# An antibody Fv at the edge of a TusB strand

The target is TusB from Enterobacterales: MLHTLRHSPFQCDFSALLRMLGPDDDLLMLEDGVIAALSATESLRALQASGAALFALGDDLVARGLSRYIPVEIRLVDYNGFVALAVKNPQQMVW

The starting Fv is: VH: QVHLVQSGAEVKEPGSSVTVSCKASGGISSYDIISWVRQAPGQGLEWMGGIIPVYGTATSAQRFQGRVTFTADESTTTVYMDLSSLRSDDTAVYYCARAQLVDEDKGYKFGNGPLVSWGQGTLVTVSS VL: EIVMTQSPATLSLSSGERATLSCRASRSVDDDLAWYQQKPGQAPRLLIYDASTLITGFSARFAGSGSGTEFTLTISSLQSEDSAIYYCQQYDDGSPTTFGQGTKVEIK

A model of the two together, with the target as the first chain:
């Protein structure tokens, strides 16, 4: 399943997202959701423990000046990469 | 995860050319750089150059200029290294590796960045 | 070209000892330095980047430090699985990326 996180983990039901994430899922962080990927945070640690594949929209990081604060393990994607994730996953959930 | 899968080992005559392929499962974006690094038997790591596959922008290390070409096929998410005019000291394991481009405005010039994911390597042997 | 010089060439220690590996750059590379671990028959693995950031999945026994021209990789309590060759890499924007010649760590 593709999960899209558009809101800061402080402004959504992040614990519900964590309960649903598993190793076969893709998570794309975009808009304010890219805050969940910041290095040395509990939100990042929890996402990494889920086993899901973690992606962030690179343009949203650049726009927020956050690119250097994201660990290299998070895959940066463009909008074509977002489309590819949506095509790959028959179901999507928005957060 | 991005998995980099390389083509199989090759044995070549001096003066010939070799092509090593590197397929990136899981896709490639404009933020991906594929760099090429080789390692002669019992020796260290040597950067050869790299490519931003989405843009086709490539750079080669000075010592390989005129002999190495990097290309990409977007439809198959595969990058290629072509090395020509082979000689015995080109015998090495050739690796592709992925880095992330975090500053799109600077164009790819030196293959800079930590190499996050590595292919399994391709042994190229140039007989003497 | 920025020359990366590693020392020592071989570090032979007992299990549980503290290993200290050095990497020196011929000119400043700020914090644009990575460390790689390579075991026989395997590709290198990224261990540390930006001088001190440890890759998820490696033990906290590994620590990187330094900036500018002098960098250190420390293994606080050497384990048998840490036997490998370790390479440093600079990726300064102003020059082609280069690697040190490697330090072999072995358990005696």
């Amino acid at each position: 399943m593709l999960h899209t996180l558009r809101h800061s983990p402080f402004q959504c039901d992040f614990s519900a997202l964590l309960r649903m994430l598993g190793p076969d899922d893709d998570l794309l962080m975009l808009e304010d959701g890219v805050i969940a990927a910041l290095s040395a945070t509990e939100s990042l640690r929890a996402l990494q423990a889920s086993g899901a594949a973690l992606f962030a929209l690179g343009d949203d990081l650049v726009a927020r000046g956050l690119s250097r604060y994201i660990p290299v393990e998070i895959r940066l994607v463009d909008y074509n990469g977002f489309v590819a994730l949506a095509v790959k996953n028959p179901q999507q959930m928005v957060w | 995860q991005v998995h980099l899968v390389q083509s199989g080992a090759e044995v070549k005559e001096p003066g010939s050319s070799v092509t090593v392929s590197c397929k990136a499962s899981g896709g490639i974006s404009s933020y991906d750089i594929i760099s090429w690094v080789r390692q002669a038997p019992g020796q260290g790591l040597e950067w050869m150059g790299g490519i931003i596959p989405v843009y086709g922008t490539a750079t080669s290390a000075q010592r390989f200029q005129g002999r190495v070409t990097f290309t990409a096929d977007e439809s198959t998410t595969t990058v290629y290294m072509d090395l020509s005019s082979l000689r015995s000291d080109d015998t090495a394991v050739y690796y592709c590796a992925r880095a992330q481009l975090v500053d799109e405005d600077k164009g790819y010039k030196f293959g800079n960045g930590p190499l996050v994911s590595w292919g399994q390597g391709t042994l190229v042997t140039v007989s003497s | 070209e920025i020359v990366m010089t590693q020392s020592p060439a071989t570090l032979s220690l007992s299990s549980g000892e503290r290993a200290t590996l050095s990497c020196r750059a011929s000119r400043s590379v700020d914090d644009d330095l990575a460390w790689y671990q390579q075991k026989p028959g395997q590709a290198p693995r990224l261990l540390i980047y930006d001088a001190s950031t440890l890759i998820t999945g490696f033990s906290a026994r590994f620590a990187g430090s330094g900036s500018g021209t002098e960098f250190t990789l420390t293994i606080s309590s050497l384990q048998s699985e840490d036997s490998a060759i370790y390479y440093c890499q600079q990726y300064d924007d102003g020059s082609p990326t280069t690697f040190g010649q490697g330090t072999k760590v072995e358990i005696k």

The site centres on the R75–V77 strand of TusB, its flanking loops and the helical residues G58 and D59. CDR-H1 and CDR-H3 meet the strand, while the light chain covers V72 and E73.

Antibody residues are marked HC (heavy chain) or LC (light chain) and numbered sequentially along each chain; unmarked residues belong to TusB. Every structure here is predicted, and every binding outcome is inferred from those predictions without measurement. Each candidate is built on and compared with the reference, the best design so far.

## CDR-H3 and its neighbours

HC G113R with HC V116I is predicted to be helpful. HC R113, like the glycine, makes no consistent target contact, while HC I116 keeps the valine's contact with V72. An extra methylene may fill that hydrophobic junction better, but the contacts do not show which substitution matters. Both enter the reference.

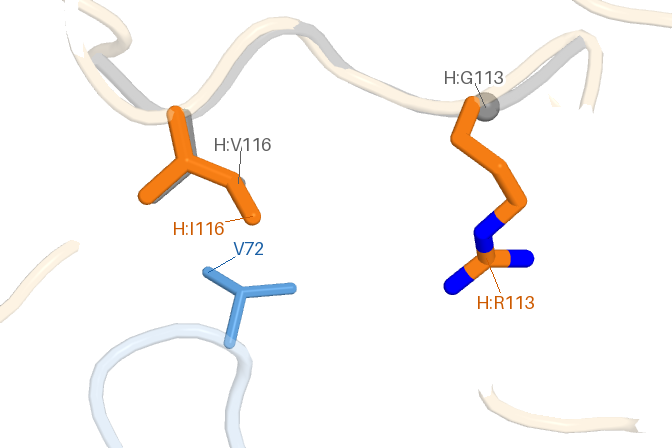
HC V116I and HC G113R with V72, with old side chains in gray, new ones in orange and target residues in blue. Throughout, dashed lines are the polar contacts of just the one model drawn; some don't hold up in repeat predictions, and the text doesn't count them.

For HC E104Y with HC K106P, the predicted effect is neutral. The glutamate rests against V62 but lies near the like-charged D59; tyrosine gives up both, perhaps an even trade. HC 106 has no lasting contact before or after. The reference stands.

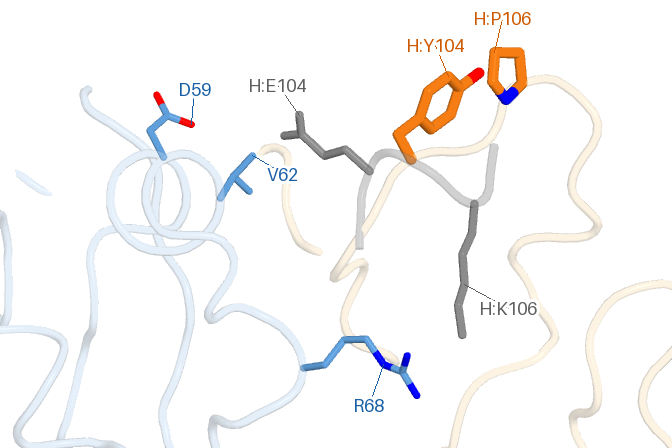
HC E104Y and HC K106P with D59, V62 and R68.

## CDR-H1 along the strand

HC Y31N with HC Q100N is expected to reduce affinity sharply. HC Y31 lies across G58, L76, V77 and D78 and hydrogen-bonds to D59, whereas asparagine reaches only L76. HC Q100 hydrogen-bonds to the backbone of I74 and L76, and its shorter replacement loses those bonds. The HC G26–R75 bond and HC E104–V62 contact also go. Either shortening could be costly, and neither is kept.

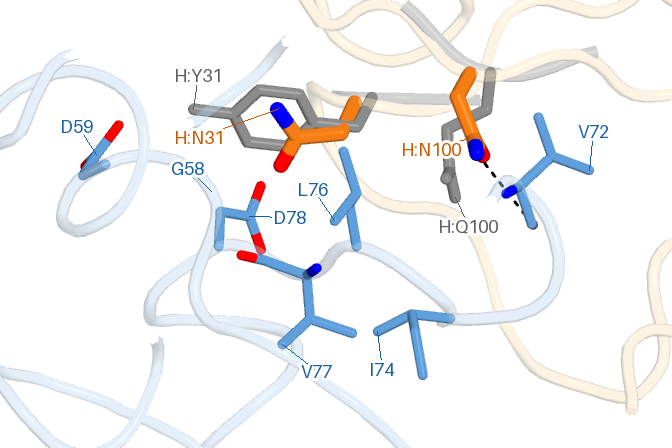
HC Y31N and HC Q100N with G58, D59, I74 and L76–D78.

Pairing HC Y31M with HC L101I is predicted to be harmful. Methionine still covers G58, L76 and V77 but loses D59 and D78, and HC 101 only grazes L76 either way. Elsewhere, HC S29 leaves V77 and LC T56 loses its bond to Q48. A flexible chain may be a poor stand-in for a flat ring, so the tyrosine stays.

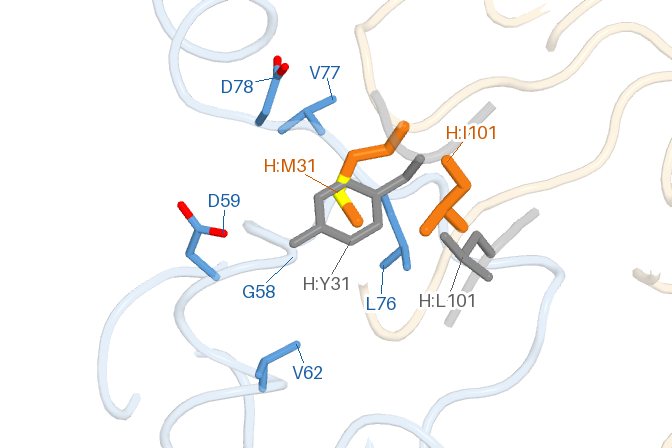
HC Y31M and HC L101I with G58, D59 and L76–D78.

HC G26D with HC L101F is predicted to be harmless, though no improvement. Aspartate replaces a backbone hydrogen bond to R75 with a salt bridge, while phenylalanine loses the leucine's faint touch on L76. The new ion pair may be worth little more than the bond it replaces. Neither substitution is adopted.

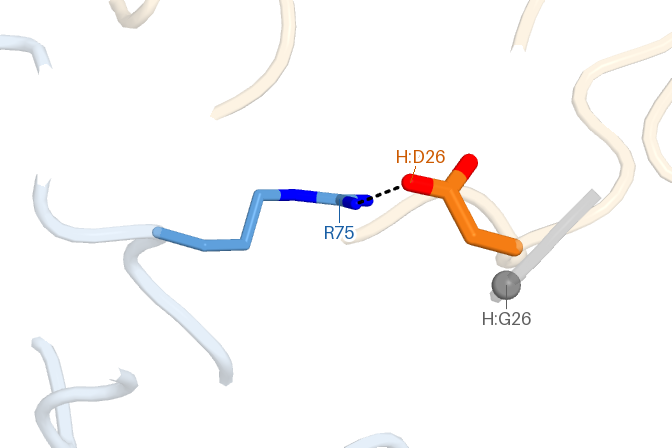
HC G26D with R75.

## The face around D59, V62 and D78

Affinity is expected to stay about level with HC E104Y and HC K106S. Tyrosine again removes both the V62 contact and the charge near D59, and serine at HC 106 stays clear of the target. This stretch of CDR-H3 seems tolerant, and the reference is unchanged.

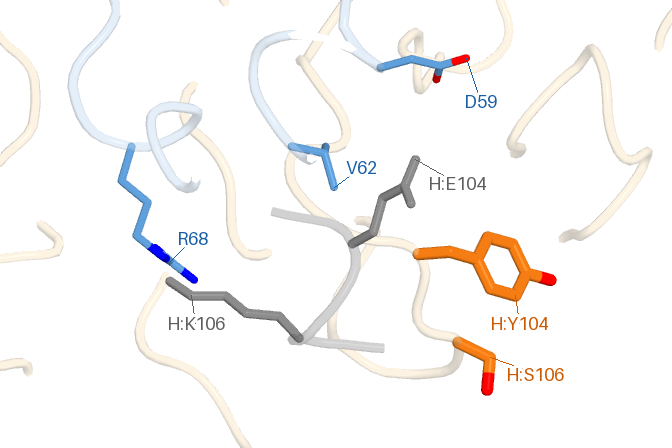
HC E104Y and HC K106S with D59, V62 and R68.

The predicted effect of HC S30A with HC Y31S is strongly negative. HC S30 hydrogen-bonds to D78 through both backbone and hydroxyl; alanine merely brushes it. Serine at HC 31 retains only L76, and HC E104 loses V62. CDR-H1 probably gives up too much polar anchoring and buried surface at once, and the candidate is dropped.

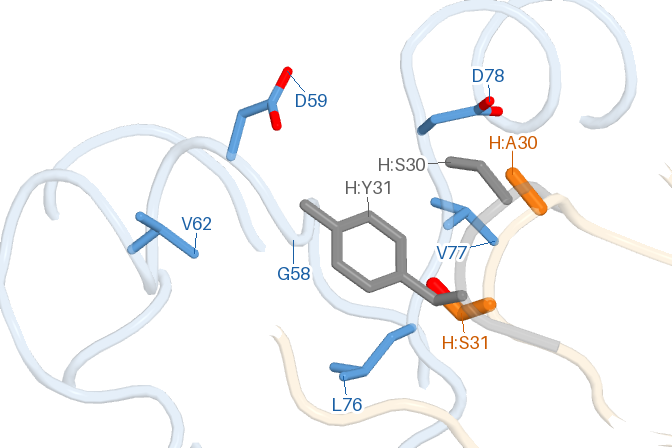
HC Y31S and HC S30A with G58, D59 and L76–D78.

HC S30E with HC V102M is expected to reduce affinity. Glutamate keeps the backbone bond to D78 but replaces the hydroxyl's bond with a carboxylate beside another carboxylate. Methionine at HC 102 contacts S67 instead of L76. Repulsion is a plausible cause, though the pair cannot be separated, and neither is retained.

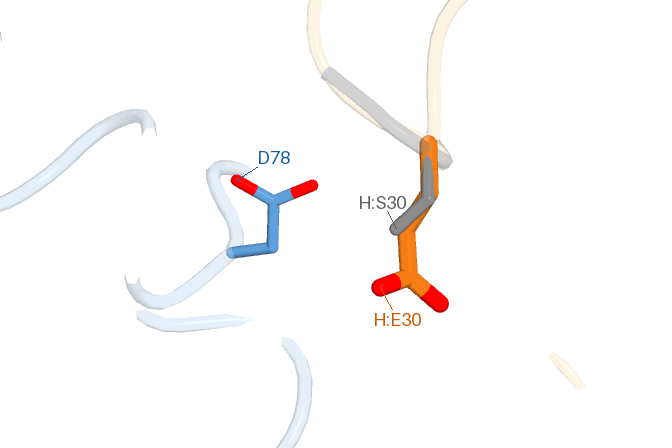
HC S30E with D78.

## R75 and the light-chain edge

Combining HC D32W and LC I55M is predicted to be very harmful. Tryptophan forfeits the aspartate's salt bridge to R75 and scarcely reaches L76. HC G27 loses its bond to R75, HC S29 leaves V77, and HC R98 no longer sits near R75. LC M55 keeps E73 and adds V72, so the likelier culprit is a disturbed CDR-H1. The reference holds.

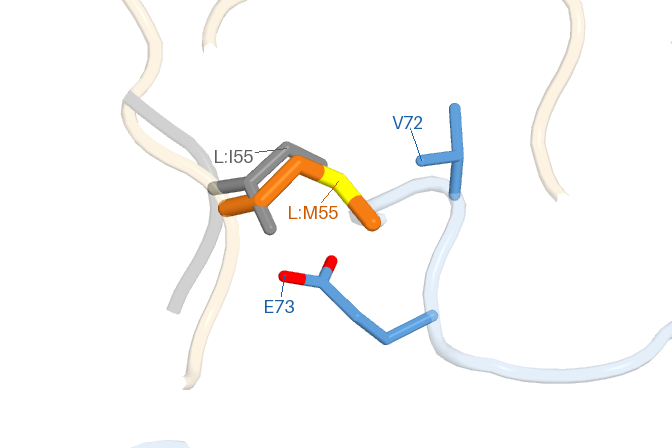
LC I55M with V72 and E73.

HC V102Y with LC Y49R is expected to reduce affinity greatly. In the reference, HC V102 sits against L76, and the framework residue LC Y49 both covers V72 and hydrogen-bonds to its backbone. The candidate cannot be placed reliably on TusB, so its contacts cannot explain the result. Crowding at HC 102 and loss of the LC Y49 ring are both possible causes. It is discarded.

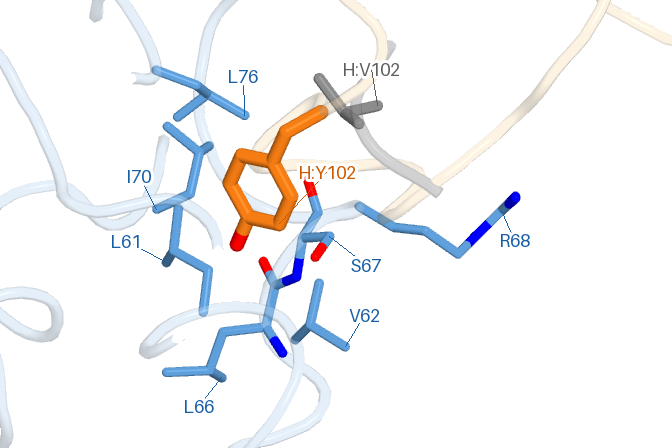
HC V102Y, laid onto the reference pose, with L61, V62, L66–R68, I70 and L76.

## CDR-H1 and the flanking helices

For HC S30R with HC Y31R, the predicted effect is negative. The arginines form salt bridges to D78 and D59, respectively, but the original hydrogen bonds go. HC 31 keeps G58 and L76 while losing V77 and D78, and HC E104 loses V62. Matching charges apparently does not repay the close fit of a serine and a ring, which both remain in the reference.

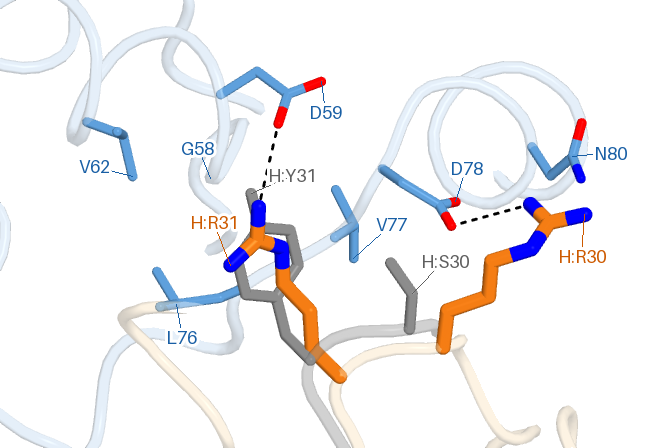
HC Y31R and HC S30R with G58, D59, L76 and D78.

HC G27W with HC V102H is expected to enhance affinity. The glycine offers only a backbone hydrogen bond to R75. Tryptophan preserves it and spreads over F55, R75, V77, G81, A84 and L85, a largely nonpolar patch between strand and helix. Histidine trades L76 for S67 and R68, while the HC G26–R75 bond and HC S29–V77 contact disappear. Burying the indole is the most likely source of the gain, although it is not tested alone. This becomes the reference.

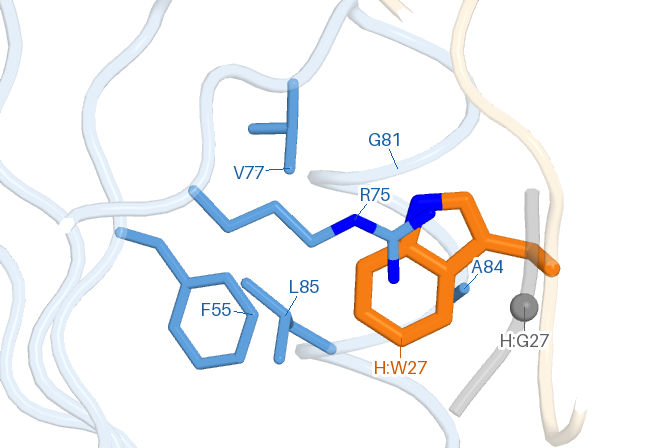
HC G27W with F55, R75, V77, G81, A84 and L85.

## CDR-H3 and the surfaces around L76

HC Q100L with LC L54V is predicted to be severely harmful. Leucine still contacts L76 but cannot hydrogen-bond to the backbone of I74 and L76. LC 54 remains marginal to E73, where LC I55 gains a contact and LC T56 loses one. Together with the asparagine candidate, this suggests HC 100 needs both glutamine's amide and its reach. Neither substitution is kept.

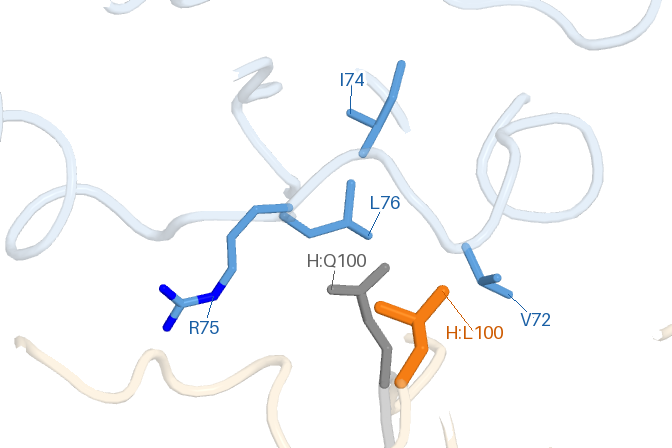
HC Q100L with V72, I74, R75 and L76.

With HC Y31F and HC E104P, the predicted effect is positive. Phenylalanine loses the D59 hydrogen bonds and the V77 contact, but keeps G58 and L76 and gains V62. Proline removes a glutamate that by now only skims V62, and makes no regular contact itself; LC I55 gains contact with E73. The earlier setbacks at HC 31 therefore seem to reflect loss of the ring more than of the hydroxyl. Proline may contribute by stiffening CDR-H3, and both are carried forward.

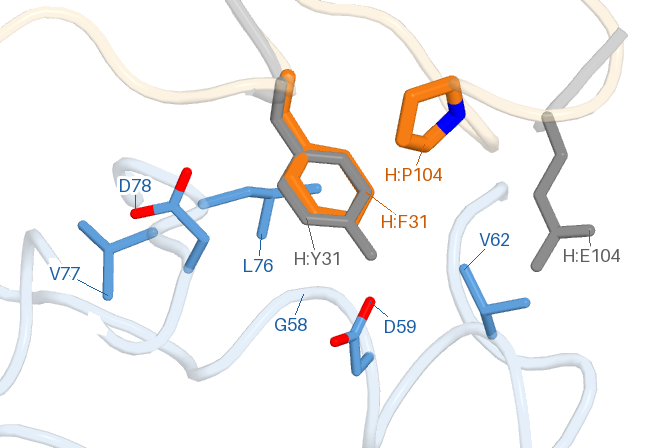
HC Y31F and HC E104P with G58, D59, V62 and L76.

HC I28Y with HC R98Y is expected to leave affinity essentially unchanged. HC 28 only grazes R75 in either form. Tyrosine at HC 98 removes a positive charge near R75 but hardly engages it, and HC Q100 loses its bond to L76, perhaps offsetting any relief. The reference stays.

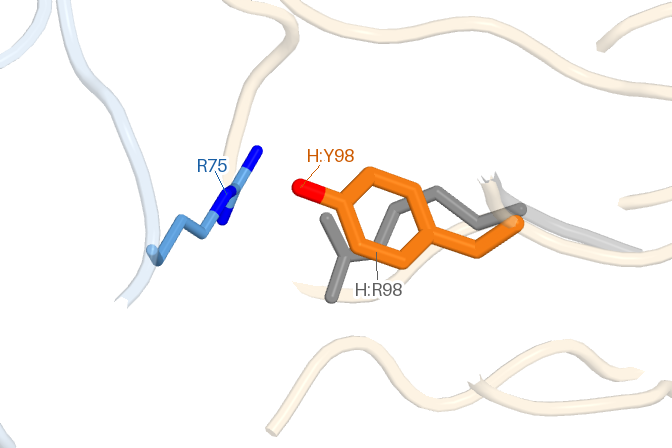
HC R98Y with R75.

## What the TusB surface favors

The best design carries HC G27W, Y31F, V102H, E104P, G113R and V116I. It has a confidently modelled interface and is predicted to be far better than the start: VH: QVHLVQSGAEVKEPGSSVTVSCKASGWISSFDIISWVRQAPGQGLEWMGGIIPVYGTATSAQRFQGRVTFTADESTTTVYMDLSSLRSDDTAVYYCARAQLHDPDKGYKFGNRPLISWGQGTLVTVSS VL: EIVMTQSPATLSLSSGERATLSCRASRSVDDDLAWYQQKPGQAPRLLIYDASTLITGFSARFAGSGSGTEFTLTISSLQSEDSAIYYCQQYDDGSPTTFGQGTKVEIK

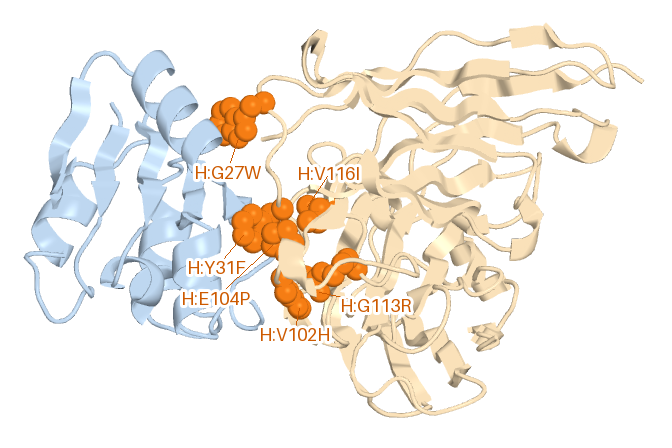
The final complex, with TusB pale blue, the Fv pale orange and side chains that differ from the start as orange spheres.

The predictions favor aromatic rings in CDR-H1: tryptophan at HC 27 over F55, V77 and the G81–L85 helix, and phenylalanine at HC 31 against G58, V62 and L76. Around them, they favor precisely placed polar groups: serine at HC 30 for D78, aspartate at HC 32 for R75, and glutamine at HC 100 for the backbone of I74 and L76.

At the margins, the preferred model has HC H102 at S67 and R68, hydrophobic HC I116 and LC Y49 against V72, LC I55 beside E73, and LC T56 hydrogen-bonded to Q48 and E73.

The predictions disfavor nonaromatic residues at HC 31, a charge at HC 30, and giving up HC D32 or HC Q100; the HC V102Y and LC Y49R pair is also best avoided. Because substitutions come in pairs, each preference is an inference. Overall, the models reward covering nonpolar surface while preserving the bonds along the strand, and show no gain from candidates that add salt bridges.